Q: The target is a DUF6894 domain-containing protein from Lichenibacterium, possibly just one domain of it: MARYYFDVQDGRGFHRDEIGDEFDSFEEAREQAQALLPDIAREELPDGDLHVITCDVRDESGRIIYRGKLTFEGTRDPPWVPRLD

The starting design is a 94-residue minibinder: MEAAEIFRLLFELLESLPPEEAERARELVRRNQIFIRRRLPLFEEALRMVRAGASAEEIERYMRREISRIKDPQLRARFRELLRYFIAAVRRRQ

Co-folded model of the target and the binder:
């Protein structure tokens, strides 16, 4: 069991996690980061055609050991769409 | 009030719960930190009401009203669970 910290960068800015949480393994901490990203997106979207959320998993030494990135990207009139004149 | 102080006071309040319940409540807070930080005025006011000696019923009514504004049903349910721990802790201190 070790402590991990979840730093978030999104459209509202940067949030450094000073509290952290304990997990039995890195894999469980990674899953927490993966669950957190859609929860944040659900609160922030819709928000234009480009929205990026990054969650960094940081260990007790302060090292970032995993980064999750969730991106929404919309494109109007994508180039493969046929156009009829 | 700063976010660190609000979390400190929240954890301090939750310590009044029985040990297993207190640990579950602290875990719930830690797992939902970002969403609590987005709603610091809610927790600041609730903690102010505790310090002012407001009844558990008054505090619950206030917090339930604010939590009802959360549109994501899963997040709203987690905040309602946190509310139960909060009010249980208030009652044990009173």
């Amino acid at each position: 069991m070790a402590r991990y910290y979840f730093d978030v960068q999104d459209g509202r800015g940067f949030h450094r996690d000073e509290i952290g949480d304990e997990f039995d393994s890195f894999e469980e901490a990674r899953e927490q980061a993966q669950a957190l990203l859609p929860d944040i997106a659900r609160e922030e979207l819709p928000d234009g055609d480009l929205h990026v959320i990054t969650c960094d998993v940081r260990d007790e030494s302060g090292r970032i050991i995993y980064r999750g990135k969730l991106t929404f990207e919309g494109t109007r009139d994508p180039p493969w769409v046929p156009r009829l004149d | 009030m700063e976010a660190a102080e609000i979390f400190r006071l929240l954890f301090e309040l939750l310590e009044s719960l029985p040990p297993e319940e207190a640990e579950r409540a602290r875990e719930l807070v830690r797992r939902n930190q970002i969403f609590i930080r987005r709603r610091l005025p809610l927790f600041e006011e609730a903690l102010r009401m505790v310090r002012a000696g407001a009844s558990a019923e008054e505090i619950e009514r206030y917090m339930r009203r604010e939590i009802s504004r959360i549109k994501d049903p899963q997040l709203r349910a987690r905040f309602r669970e946190l509310l139960r721990y909060f009010i249980a802790a208030v009652r044990r201190r009173q």

How does it sit?

A: Its second helix lies across a target loop carrying H15 and I19 and a target helix carrying L36, D39 and E43. Binder arginines pair with the surrounding acidic residues. All structures and binding outcomes here are computed, and none is measured.

Q: The first trial is I34Y+D72S. Binder I34 rests on target H15, and D72 forms a salt bridge with target R42. What happens?

A: Predicted binding is about the same, so the starting design remains the parent sequence. Y34 adds packing on target V8, L36 and I40 and hydrogen bonds to D10 and E44, while S72 loses the salt bridge. Gains and losses may cancel.

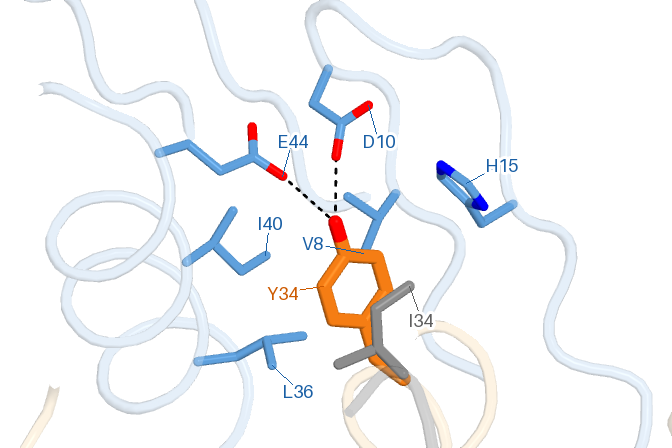
I34Y is shown with the old side chain gray, the new one orange, and target V8, D10, H15, L36, I40 and E44 blue. In every panel, a dashed line is a polar contact in that particular model; the text counts only contacts that most of the models share.

Q: What about F11A+R78M? Binder F11 touches target I19, and R78 pairs with target D39.

A: This is expected to hurt badly. No reliable pose emerges, so there are no new contacts to read. Losing either the hydrophobic contact or the charge pair could be responsible.

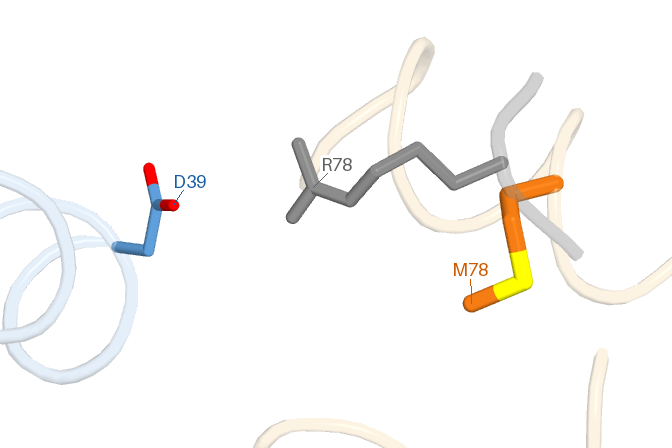
R78M is shown beside target D39.

Q: Binder Q33 hydrogen-bonds to target D17 and touches I19, while F35 lies against target L36, D39, I40 and E43. How does Q33S+F35H fare?

A: It is predicted to impair binding. S33 hardly reaches target D17, and H35 keeps only target L36 and D39. Serine may be too short, or histidine too polar for this partly hydrophobic patch.

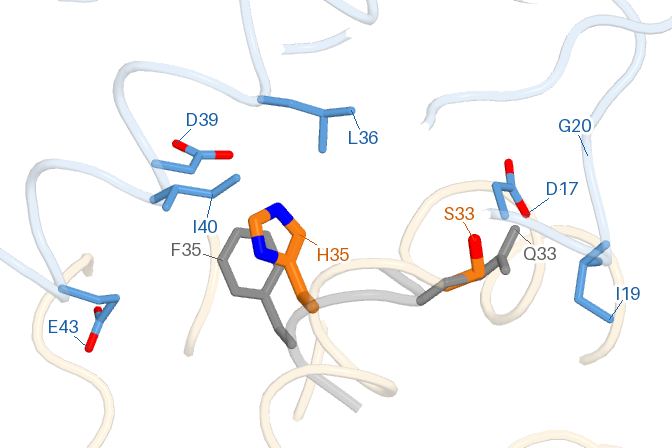
Q33S+F35H is shown with target D17, I19, L36, D39, I40 and E43.

Q: And E27N+R31Y? Binder E27 grazes target D21, with which R31 forms a salt bridge.

A: The pair is predicted to improve binding and enters the parent sequence. Y31 lies on the target helix, packing against Q32, L36 and D39 and hydrogen-bonding to D39 and the A35 backbone. That plausibly outweighs the lost salt bridge, though removing a negative charge near target D21 may also contribute.

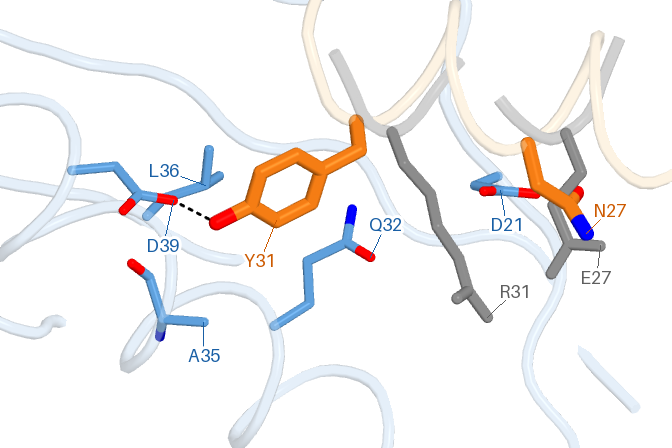
E27N+R31Y is shown with target D21, Q32, A35, L36 and D39.

Q: Q33N+R38Q shortens the binder's link to target D17 and replaces an arginine that pairs with target D10, E43 and E44. What is the result?

A: Predicted binding falls sharply, and the binder cannot be placed with confidence. A neutral glutamine probably suits that acidic cluster poorly, but asparagine's shorter reach could matter too.

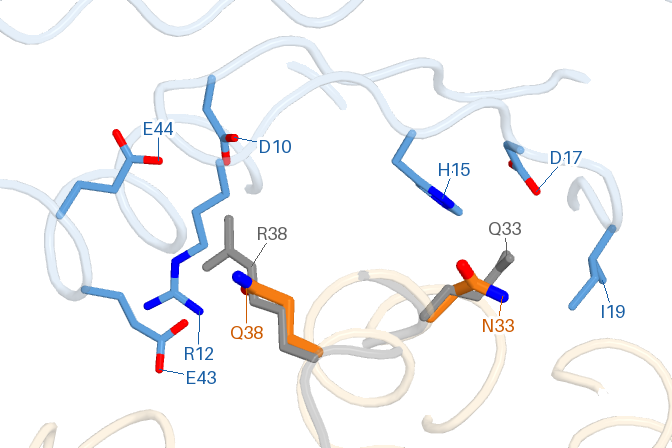
Q33N+R38Q is laid onto the parent's pose near target D10, D17, E43 and E44.

Q: Binder F7 contacts target I19, and I34 now sits against target V8 and H15. What does F7D+I34N do?

A: It is expected to hurt greatly, leaving the pose uncertain. Both mutations put polar groups where hydrophobic side chains pack, which may make those spots costly to bury.

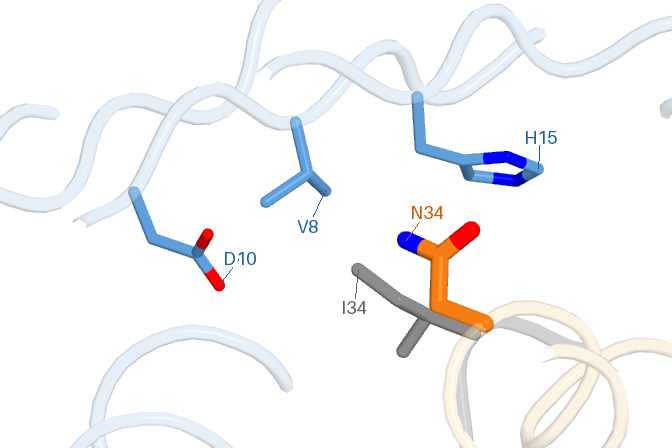
I34N is laid onto the parent's pose beside target V8, D10 and H15.

Q: How about Y31F+R78A? Binder Y31 hydrogen-bonds to target A35 and D39, and R78 pairs with that same D39.

A: A large loss of binding is predicted, with no dependable arrangement of the complex. The hydroxyl and the positive charge disappear together, so target D39 may be left short of polar partners. Their separate effects are unknown.

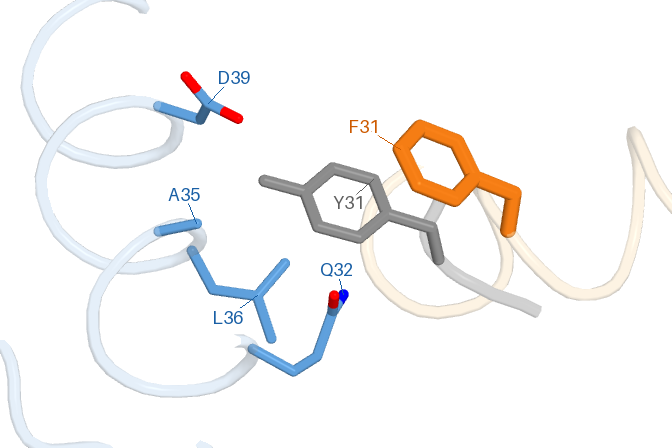
Y31F is shown with target Q32, A35, L36 and D39.

Q: R37Y comes alone. Binder R37 leans on target H15 and hydrogen-bonds to it. What follows?

A: This mutation is expected to help and is carried forward. Y37 still packs against target H15, while binder Q33 gains a hydrogen bond to that histidine and packing on target D17. Binder R38 loses its bridge to target E43. An aromatic ring may suit the histidine better and let its neighbor settle in.

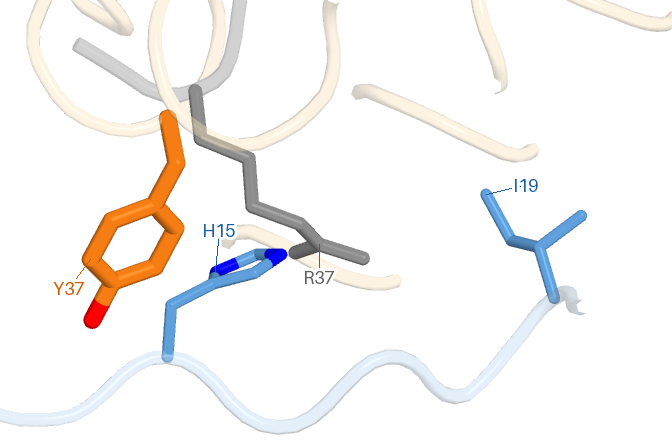
R37Y is shown with target H15 and I19.

Q: Binder F35 covers the target helix around L36 and I40, and Q74 hydrogen-bonds to target R42. What of F35I+Q74M?

A: It is predicted to impair binding severely, and no trustworthy pose results. Branched isoleucine may not span the surface a flat ring covers, and methionine lacks glutamine's hydrogen-bonding amide.

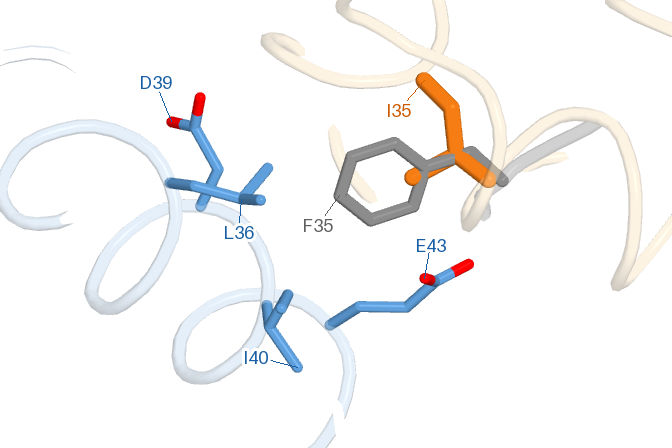
F35I is laid onto the parent's pose against target L36, D39, I40 and E43.

Q: Next is Y31R+I34Y. Binder Y31 engages target Q32, L36 and D39, and I34 touches target H15. How does it compare?

A: It is expected to hurt. R31 turns to target D21 and F23, while Y34 adds target V8, I40 and a hydrogen bond to D10. Binder Q33 loses its bond to target H15. The added contacts apparently do not repay those given up.

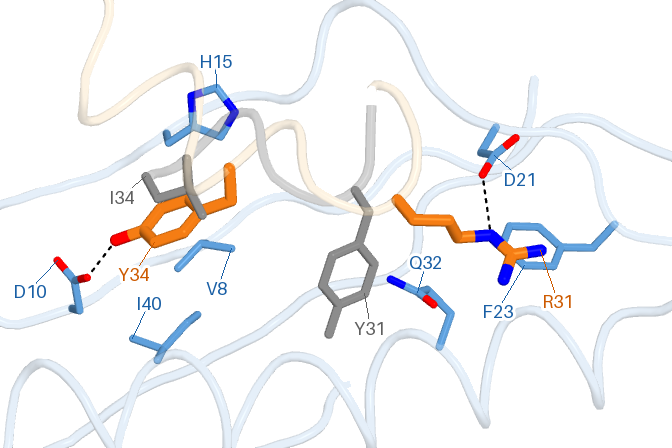
Y31R+I34Y is shown with target V8, D10, H15, D21, F23 and I40.

Q: Binder R30 touches target I19 and pairs with D21, while K71 has no steady partner. What does R30G+K71R bring?

A: Binding is predicted to improve, and both mutations join the parent sequence. G30 only brushes target I19, but R71 reaches from a binder loop to pack on target P46 and pair with D47. Binder Y31 also gains a hydrogen bond to the target's L36 backbone. The new charge pair may help, or glycine may let the helix sit closer.

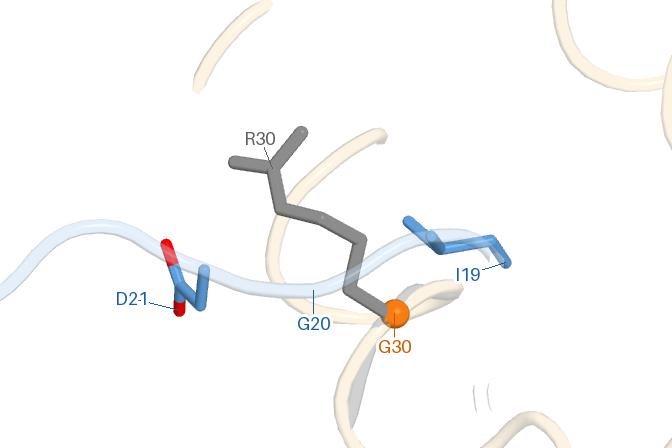
R30G is shown with target I19, G20 and D21.

Q: What does Y31R+I34Y do in this parent sequence, where binder Y31 bonds to target A35, L36 and D39, and I34 meets target V8 and H15?

A: Here it is expected to hurt a great deal. R31 again pairs with target D21 and Y34 bonds to target D10, while binder Q33 loses its hydrogen bonds to target H15 and D17. Disturbing that network may compound the loss of the tyrosine at 31.

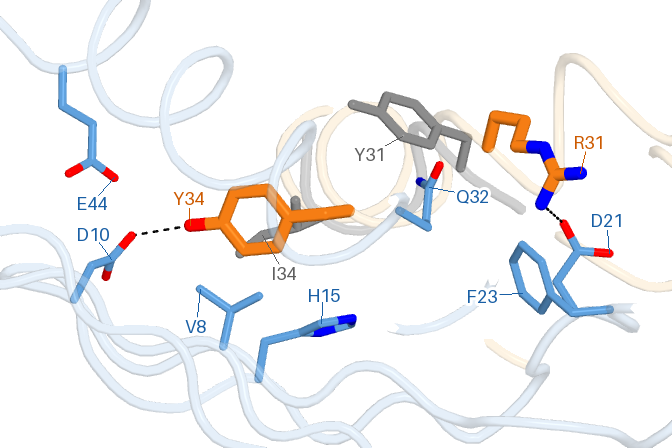
Y31R+I34Y is shown with target V8, D10, H15, D21, F23 and Q32.

Q: G30R+Y31R restores two starting residues, where G30 skims target I19 and Y31 holds the target helix. What happens?

A: The pair is predicted to impair binding heavily. Both arginines form salt bridges with target D21. Sharing one aspartate seems a poor substitute for the tyrosine's packing and hydrogen bonds.

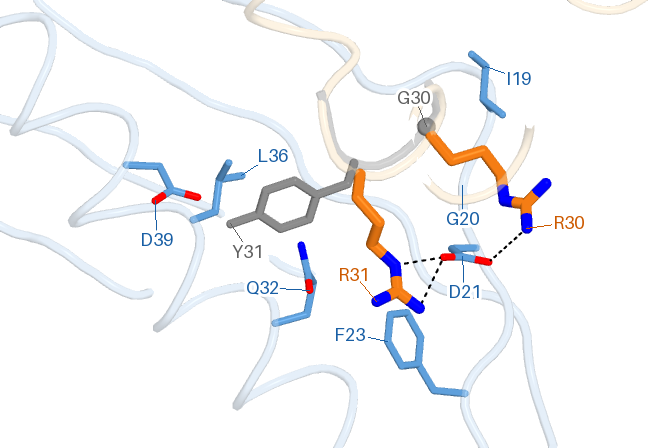
G30R+Y31R is shown with target I19, D21, F23, L36 and D39.

Q: And Y31R+F35H, which changes two binder rings lying against target L36?

A: Expected binding drops steeply, and the binder's placement is unresolved. Making both positions more polar probably leaves the target helix poorly covered.

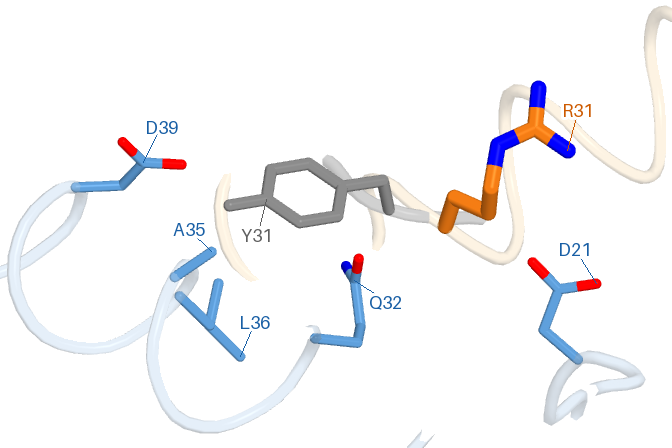
Y31R is shown with target D21, Q32, A35, L36 and D39.

Q: In Y31R+I70L, binder Y31 starts on the target helix, and I70 makes no lasting target contact. How does that go?

A: This trial is expected to hurt substantially. R31 scarcely meets target D21, and L70 finds no steady partner. Losing the tyrosine is the likelier cause, although leucine could alter the binder's loop.

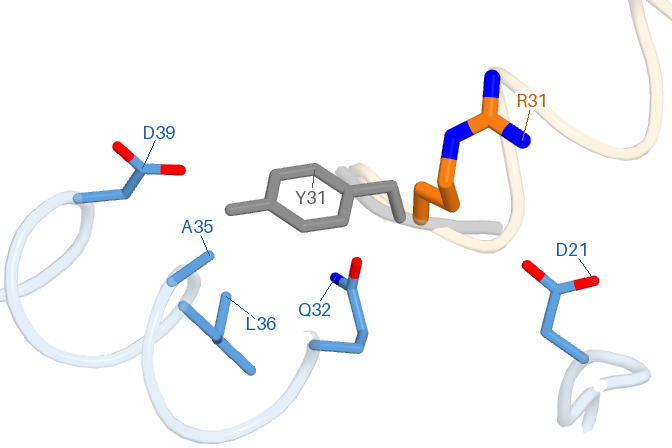
Y31R is shown near target D21, Q32, A35, L36 and D39.

Q: What about F7K+I34V? Binder F7 rests on target I19, and I34 on target V8 and H15.

A: It is predicted to impair binding greatly. V34 keeps the same partners, whereas K7 leaves target I19 and only grazes H15. Lost hydrophobic cover is a plausible reason, but the smaller valine may contribute.

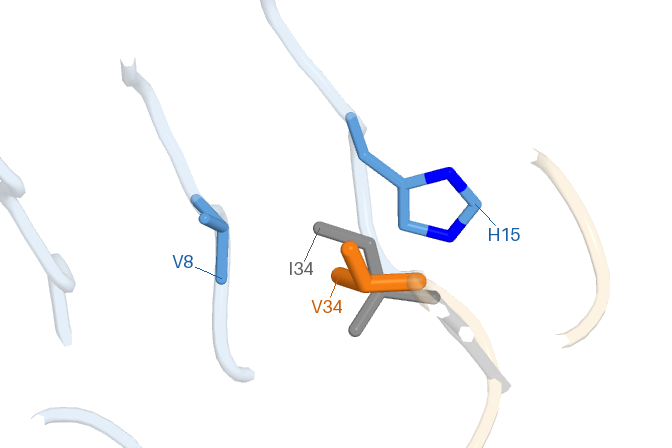
I34V is shown with target V8 and H15.

Q: Which design comes out best overall?

A: The one carrying E27N+R30G+R31Y+R37Y+K71R, which is predicted to bind far better than the start and has a confidently modelled interface: MEAAEIFRLLFELLESLPPEEAERARNLVGYNQIFIYRRLPLFEEALRMVRAGASAEEIERYMRREISRIRDPQLRARFRELLRYFIAAVRRRQ

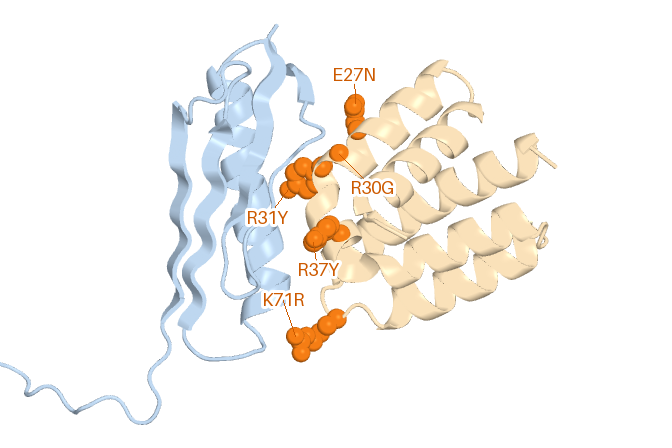
The final complex is shown with the target pale blue, the binder pale orange, and side chains that differ from the start as orange spheres.

Q: What does this target want from a binder?

A: The predictions favor an aromatic and hydrophobic center on the binder's second helix. Y31 offers the target helix both a ring and a hydroxyl, F35 covers target L36 and I40, and I34 and Y37 pack against target H15. Binder Q33 hydrogen-bonds to target H15 and D17, while F7 and F11 cover target I19.

Around that center they favor arginines facing acids: binder R38 with target D10 and E44, R39 with target E43, R71 with target D47, and R78 with target D39.

They disfavor arginine at binder position 31, polar or smaller replacements for the phenylalanines, a shorter side chain at 33, and loss of charge at 38 or 78. Extra contacts alone are not enough, since no variant with tyrosine at 34 is predicted to help. Only R37Y is tested alone, so the other preferences are inferences from paired mutations and modelled contacts.